# Changing a nanobody against a Mop domain-containing protein

The target is a bacterial Mop domain-containing protein.

Target sequence: MENKFNINGNFWVNKDEKGFIGKGRVELLKNIQIYGSISKAAKQMKMSYKAAWDSVDIMNKLSQEPLVTKVTGGVGGGGTVITTYAKEIISAYDELMNLHETYLKNMSNLFDNLVINLKNEKPVFSKLEGKITSILSKNETCEIEITLASEQKLITIVSTEFLEKRELTLNKSVKLLIETSSIVITKGINSNSARNSLKGIVEKINDDGINTFLSIRCGEKDLIDAKITNSSYKNLGIKINDNIFAQFKAYNINII

Starting nanobody, numbered sequentially rather than by an antibody scheme: DVQLVESGGGLVQPGGSLRLSCAASESISSVPAWAWYRQGPGEQRELVAVIFSRGKIVYADSVKGRFTISRDNAKNMVYLLMSNLRPEDTAVYYCNRLDGGPWGQGTQVTVSS

Predicted structure:
Amino acid sequence: MENKFNINGNFWVNKDEKGFIGKGRVELLKNIQIYGSISKAAKQMKMSYKAAWDSVDIMNKLSQEPLVTKVTGGVGGGGTVITTYAKEIISAYDELMNLHETYLKNMSNLFDNLVINLKNEKPVFSKLEGKITSILSKNETCEIEITLASEQKLITIVSTEFLEKRELTLNKSVKLLIETSSIVITKGINSNSARNSLKGIVEKINDDGINTFLSIRCGEKDLIDAKITNSSYKNLGIKINDNIFAQFKAYNINII
Amino acid sequence: DVQLVESGGGLVQPGGSLRLSCAASESISSVPAWAWYRQGPGEQRELVAVIFSRGKIVYADSVKGRFTISRDNAKNMVYLLMSNLRPEDTAVYYCNRLDGGPWGQGTQVTVSS
Repeated sequence: MENKFNINGNFWVNKDEKGFIGKGRVELLKNIQIYGSISKAAKQMKMSYKAAWDSVDIMNKLSQEPLVTKVTGGVGGGGTVITTYAKEIISAYDELMNLHETYLKNMSNLFDNLVINLKNEKPVFSKLEGKITSILSKNETCEIEITLASEQKLITIVSTEFLEKRELTLNKSVKLLIETSSIVITKGINSNSARNSLKGIVEKINDDGINTFLSIRCGEKDLIDAKITNSSYKNLGIKINDNIFAQFKAYNINII
Repeated sequence: DVQLVESGGGLVQPGGSLRLSCAASESISSVPAWAWYRQGPGEQRELVAVIFSRGKIVYADSVKGRFTISRDNAKNMVYLLMSNLRPEDTAVYYCNRLDGGPWGQGTQVTVSS
């Protein structure tokens, strides 16, 4: 079951810094059109005649053209009608309301995603995206170079069969997963068998007492997550904004 | 479009076991990784277990040692064997490709406290 937040809002149209029309006043105009009198429209909306008359008076005074007028009767007598200009105003307001409701729905979805992503503090995989910039094949294995948006490069090794089945070719964009527990954090470059070393800045730290999760900014679009023991975190003295290296083996990258 | 049907959920006592099954409309061997997820009441969907086409298996810390993911390529099925169940394992369980796609209905697992 998903958590959902809904963003609500109202809008109204001002003219000369005064309230011109909003949901209620547009409804009043629609009811005047239906019932042919301000009094009947007010009754239908369960508002006082004075309030309805005042709203019509205000709208007419602010409007470039009258919105509500009296019709001098022939057969059957006179009445109150809305004008062609009022019909245009109603139509414009209704269109803006539709757009506004769609916008609020989209914002509600975005807010849900942002809240959900903020709560994922213990990721199992670090996620990266890059473009294949080199493929070196020998026998049954392939060494693939992947270039990130930051221009930093990664090396992964796959079988020739995997390369062919997945149709991996030069310049293809790929998503990469690295198990967060397989990433080694260092403050300096050292000699070891890890083919991959990403330089970045510590952006976020989540210490749960046994494990520490680090989020490391390696580029505008390149964020890597690592899980290390709390003892290692303390021993290394890692702090927000530290420059560090995230190291991992070529075999630890999973292309998906 | 991939269609996914999860089954095997139910009500079970703490310490009990359940086996979940996932039937997929596409060949499971052609997808790089399959996963089980779960979503508890008022919680976000979380990753539980992953099985990669190359055979590698990864578990979330909360289920490691208690859950086993497996697959049967001939039957086109992915499974999750859950042992030593706890009340906090109560959730709707979903299978999916690790790289996403439409979700199935899921299967409810309830561990009575």

All structures and binding changes here are computational predictions, not measurements.

## Valine 50 to tyrosine

True or false: changing the binder's valine 50 to tyrosine is predicted to favor binding. False; it is expected to disfavor binding strongly. Val50, in the CDR2 loop, rests against the target's Phe125, whereas the mutant cannot be placed reliably on the target. A large ring probably crowds a space that suits compact valine.

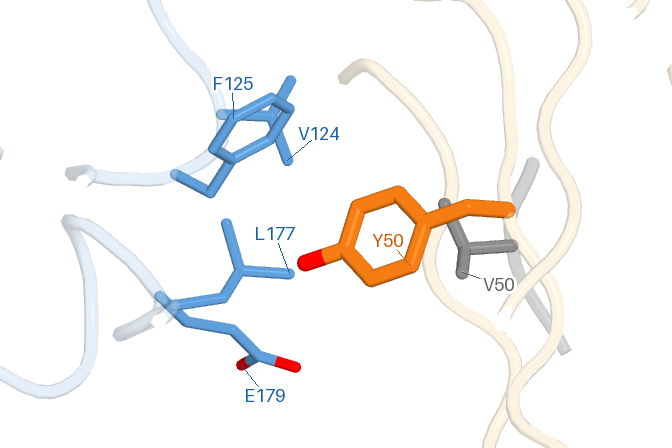
Valine 50 to tyrosine near target Val124, Phe125, Leu177 and Glu179, with the old side chain gray, the new one orange and target residues blue. Only one of the repeated predictions is pictured each time, with dashes for its possible hydrogen bonds; the text follows the consensus of the predictions, so the two can differ.

## Valine 50 to phenylalanine

Is the binder predicted to bind better with valine 50 changed to phenylalanine? No, far worse. Again, no dependable binding position emerges. Phenylalanine lacks tyrosine's hydroxyl, so ring bulk beside the target's Phe125 is the likelier problem in both mutants.

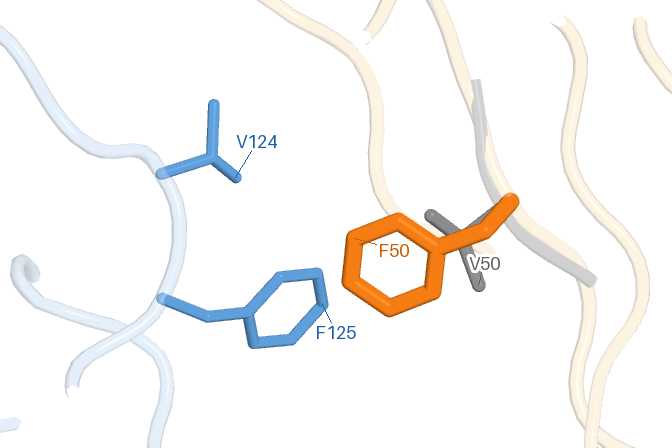
Valine 50 to phenylalanine, overlaid on the parent's pose near target Val124 and Phe125.

## Aspartate 99 to leucine

Is predicted binding enhanced by changing the binder's aspartate 99 to leucine? No, it is essentially unaltered. Asp99, in CDR3, only grazes the target's Ile256. The mutant binds in a different pose, with Leu99 against target Leu136 and a hydrogen bond between its backbone and that of target Ile135. These contacts bring no net advantage, so the starting design remains the parent sequence.

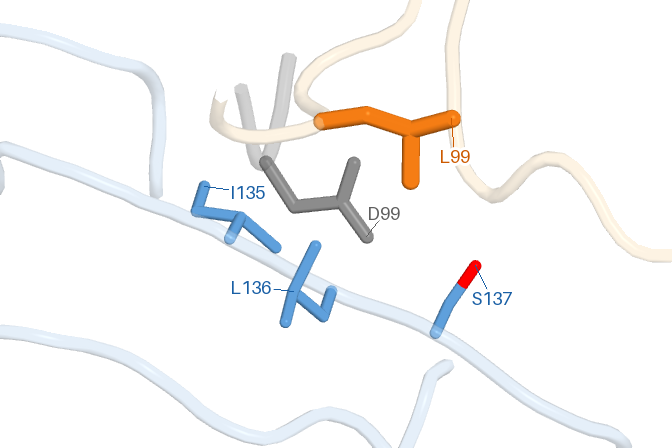
Aspartate 99 to leucine near target Ile135, Leu136 and Ser137, with the parent overlaid on the new pose.

## Arginine 54 to glycine

For predicted binding, is changing the binder's arginine 54 to glycine an upgrade or a downgrade? An upgrade, and this mutant becomes the parent sequence. Arg54, in CDR2, hydrogen-bonds to the target's Asn254, while Gly54 makes no lasting contact and the pose shifts. The lost bond does not explain the gain; perhaps glycine's small size and flexibility let the loop settle more comfortably.

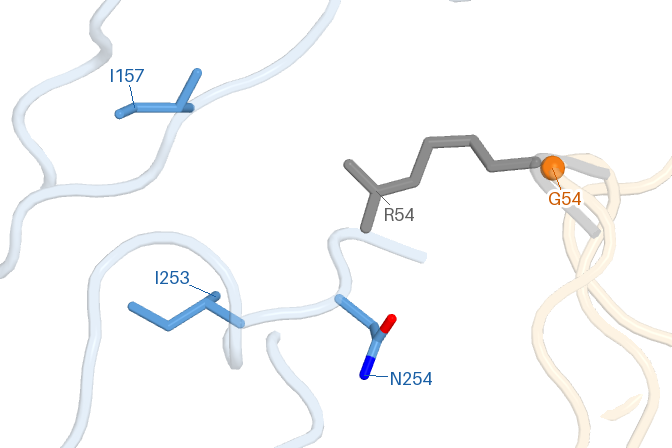
Arginine 54 to glycine near target Ile157, Ile253 and Asn254.

## Proline 32 to arginine and leucine 98 to lysine

True or false: relative to the parent sequence, changing proline 32 to arginine and leucine 98 to lysine would favor binding in the model. False; it would strongly disfavor binding. The binder's Pro32, in CDR1, lies against target Arg166 and Ile256, and its Leu98, in CDR3, against target Leu177. The mutant has no credible pose. Positive charges plausibly suit neither these nonpolar contacts nor the nearby Arg166, but the two effects cannot be separated.

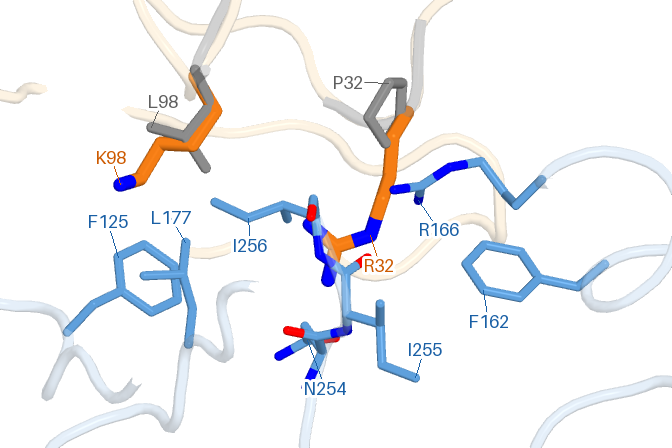
Proline 32 to arginine and leucine 98 to lysine, overlaid on the parent's pose near target Arg166, Leu177 and Ile256.

## Valine 58 to alanine

Does the binder bind better in the model with valine 58 changed to alanine? No, much worse. Val58, in CDR2, nestles against the target's Phe125 and Glu179. With alanine the binder's placement becomes uncertain, suggesting that valine's two methyl groups supply important packing.

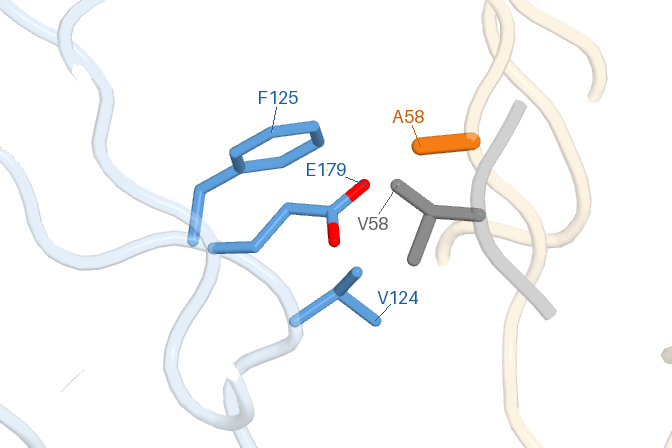
Valine 58 to alanine near target Val124, Phe125 and Glu179.

## Tyrosine 59 to glutamate and leucine 98 to alanine

Is computed binding enhanced by changing the binder's tyrosine 59 to glutamate and leucine 98 to alanine? No, it is greatly diminished. Tyr59, in CDR2, merely brushes the target's Val124, while Leu98 leans on the target's Leu177. No trustworthy pose is found for the mutant. Shortening leucine may remove a hydrophobic support, although the added negative charge could also contribute.

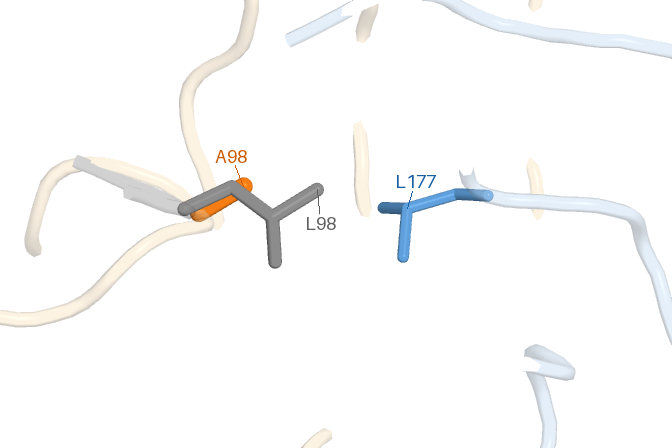
Leucine 98 to alanine, overlaid on the parent's pose near target Leu177.

## Valine 50 to alanine and serine 53 to glycine

Is changing the binder's valine 50 to alanine and serine 53 to glycine a predicted upgrade or downgrade? A downgrade. Val50 contacts the target's Phe125, and Ser53, in CDR2, scarcely reaches the target's Phe162. The mutant's position on the target is unresolved. Alanine may underfill the space that rings seem to overfill, but a second glycine beside Gly54 might also loosen the loop.

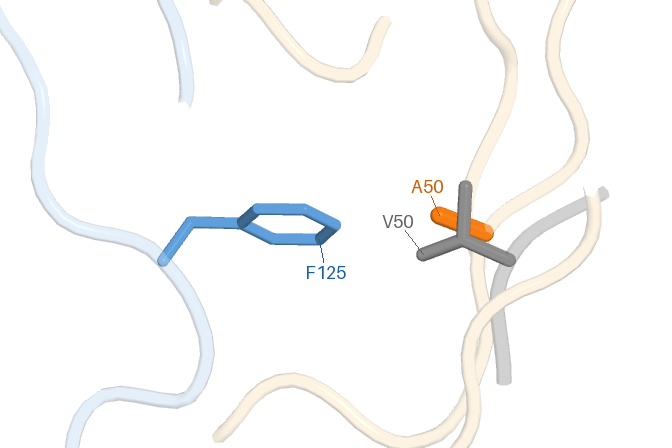
Valine 50 to alanine beside target Phe125.

## Serine 53 to phenylalanine

True or false: changing the binder's serine 53 to phenylalanine is expected to favor binding. True, and the change is carried forward. Where serine only skims the target's Phe162, Phe53 lies against Glu161, Phe162 and Lys165 on a target helix. The binder's Pro32 also gains contact with Phe162. The new ring probably helps by covering both an aromatic neighbor and the hydrocarbon portions of two charged side chains.

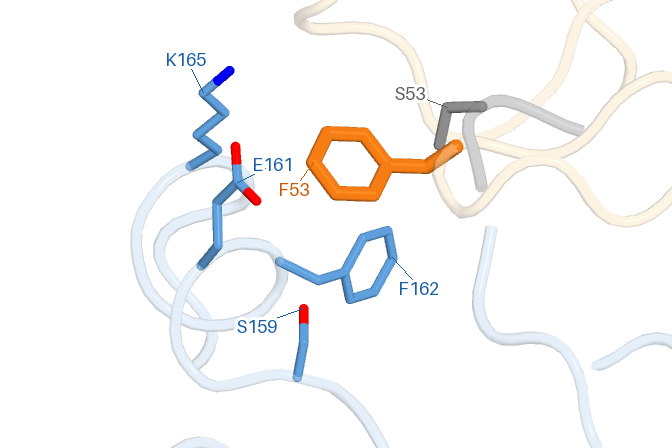
Serine 53 to phenylalanine near target Ser159, Glu161, Phe162 and Lys165.

## Alanine 33 to glycine and tyrosine 59 to phenylalanine

Is the binder expected to bind better with alanine 33 changed to glycine and tyrosine 59 to phenylalanine? Yes, better, and both changes join the parent sequence. Ala33, in CDR1, lightly touches the target's Ile256, whereas Gly33 has no stable contact. Tyr59 has none in this parent, and Phe59 just reaches the target's Val124.

The clearer gains lie in CDR3: Leu98 now meets target Ile256, and Asp99 forms a salt bridge with target Arg166. The benefit may therefore be indirect, and neither change can be credited alone.

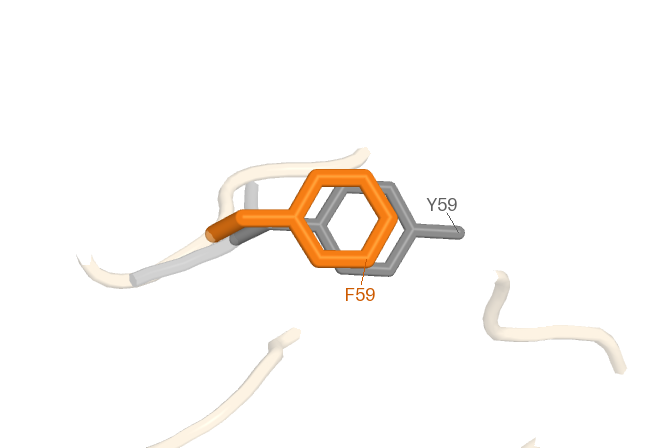
Tyrosine 59 to phenylalanine, with no target residue near enough to be drawn.

## Phenylalanine 53 to serine and isoleucine 57 to threonine

Is modelled binding enhanced by changing the binder's phenylalanine 53 to serine and isoleucine 57 to threonine? No, it is sharply diminished. Phe53's packing against target Glu161, Phe162 and Lys165 gives way to faint contacts with Thr160 and Glu164 in a different pose. CDR2 position 57 has no persistent target contact in either form. Losing the ring is the likely cause, given its earlier benefit alone, though threonine may play a part.

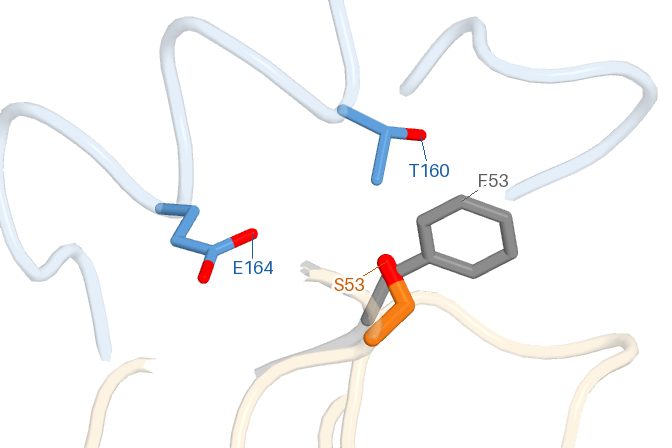
Phenylalanine 53 to serine near target Thr160 and Glu164, with the parent overlaid on the new pose.

## Proline 32 to serine and valine 58 to alanine

For computed binding, is changing the binder's proline 32 to serine and valine 58 to alanine an upgrade or a downgrade? A large downgrade. Pro32 sits against target Phe162, Arg166 and Ile256, and Val58 against target Phe125 and Glu179. The mutant lacks a convincing pose, perhaps because it sheds nonpolar surface in both places, along with proline's rigidity.

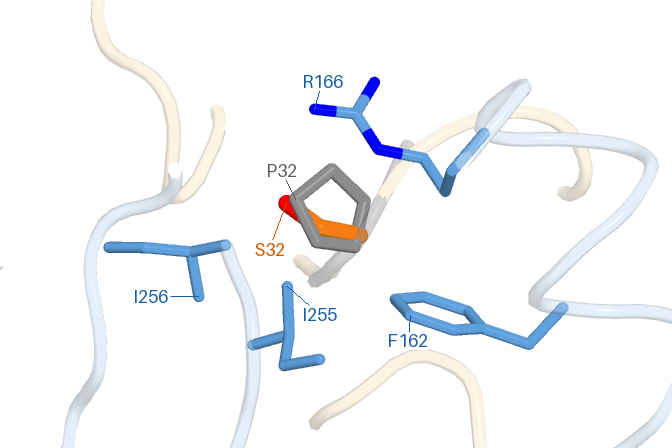
Proline 32 to serine, overlaid on the parent's pose near target Phe162, Arg166, Ile255 and Ile256.

## Valine 58 to alanine in the current parent sequence

True or false: in this parent sequence, changing valine 58 to alanine alone is predicted to favor binding. False; it is expected to disfavor binding, though less severely than before. Ala58 keeps contact with the target's Phe125 but loses Glu179. A new hydrogen bond from the binder's Lys56 to the backbone of target Tyr251 evidently does not compensate. The preceding mutant's larger loss hints that Pro32 matters too.

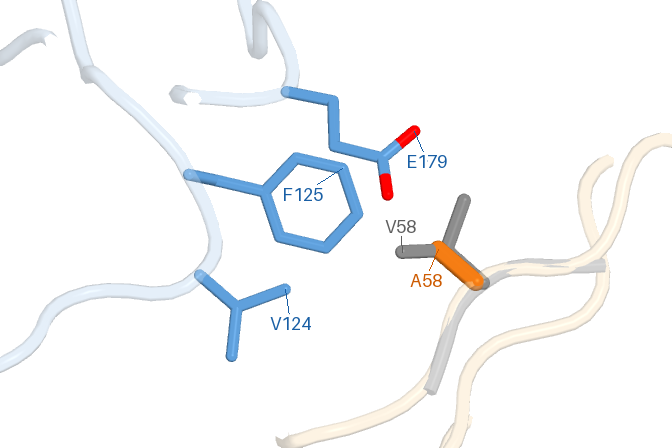
Valine 58 to alanine beside target Val124, Phe125 and Glu179.

## Leucine 98 to glycine

Is the binder predicted to bind better with leucine 98 changed to glycine? No, far worse. Leu98 fits against the target's Leu177 and Ile256, while Gly98, in a different pose, only glances off target Ile135 and Leu170. This single change supports the inference that leucine is a hydrophobic anchor, consistent with the paired changes to lysine and alanine.

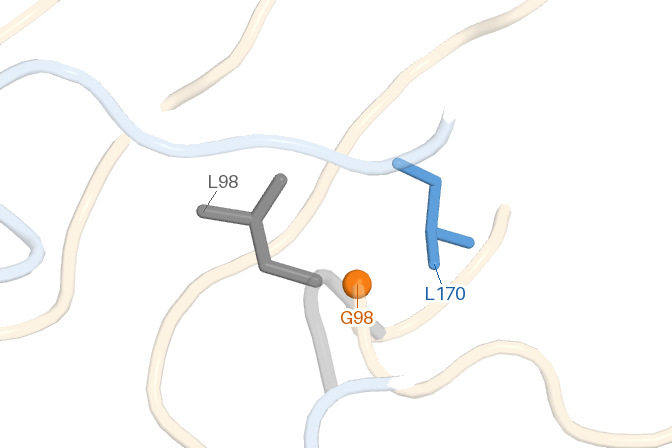
Leucine 98 to glycine near target Leu170, with the parent overlaid on the new pose.

## What the predictions favor

The best design combines alanine 33 to glycine, serine 53 to phenylalanine, arginine 54 to glycine and tyrosine 59 to phenylalanine. Its predicted binding is far better than the starting nanobody's, and its interface is modelled with confidence.

Final sequence: DVQLVESGGGLVQPGGSLRLSCAASESISSVPGWAWYRQGPGEQRELVAVIFFGGKIVFADSVKGRFTISRDNAKNMVYLLMSNLRPEDTAVYYCNRLDGGPWGQGTQVTVSS

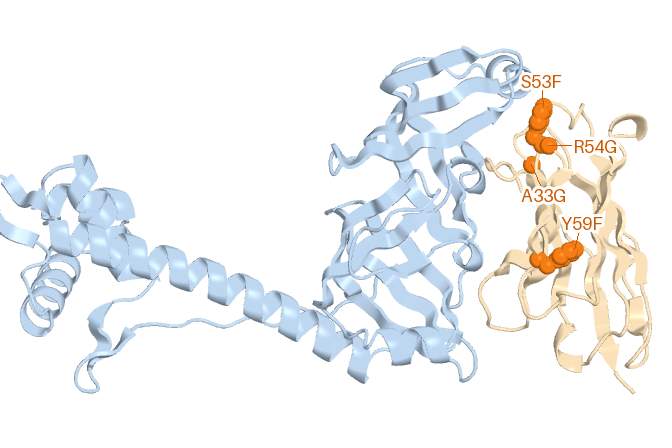
The final complex, with the target pale blue, the binder pale orange and side chains that differ from the start as orange spheres.

The predictions favor well-fitted nonpolar side chains. The binder's Leu47, Val50, Phe52 and Val58 gather around target Phe125, with valine preferred at 50 and 58. Leu98 covers target Leu177 and Ile256, while Phe53 and Pro32 meet target Phe162. Glycine is preferred to arginine at binder position 54.

The binder's acidic Asp61 and Asp99 pair with target Lys227 and Arg166, respectively. Its Arg97 also lies near Arg166, a possible repulsion left untested.

The predictions argue against rings at binder position 50, trimming 58 or 98, and returning 53 to serine. On weaker evidence from paired changes, they also discourage shrinking Val50, replacing Pro32 or putting a charge at 98.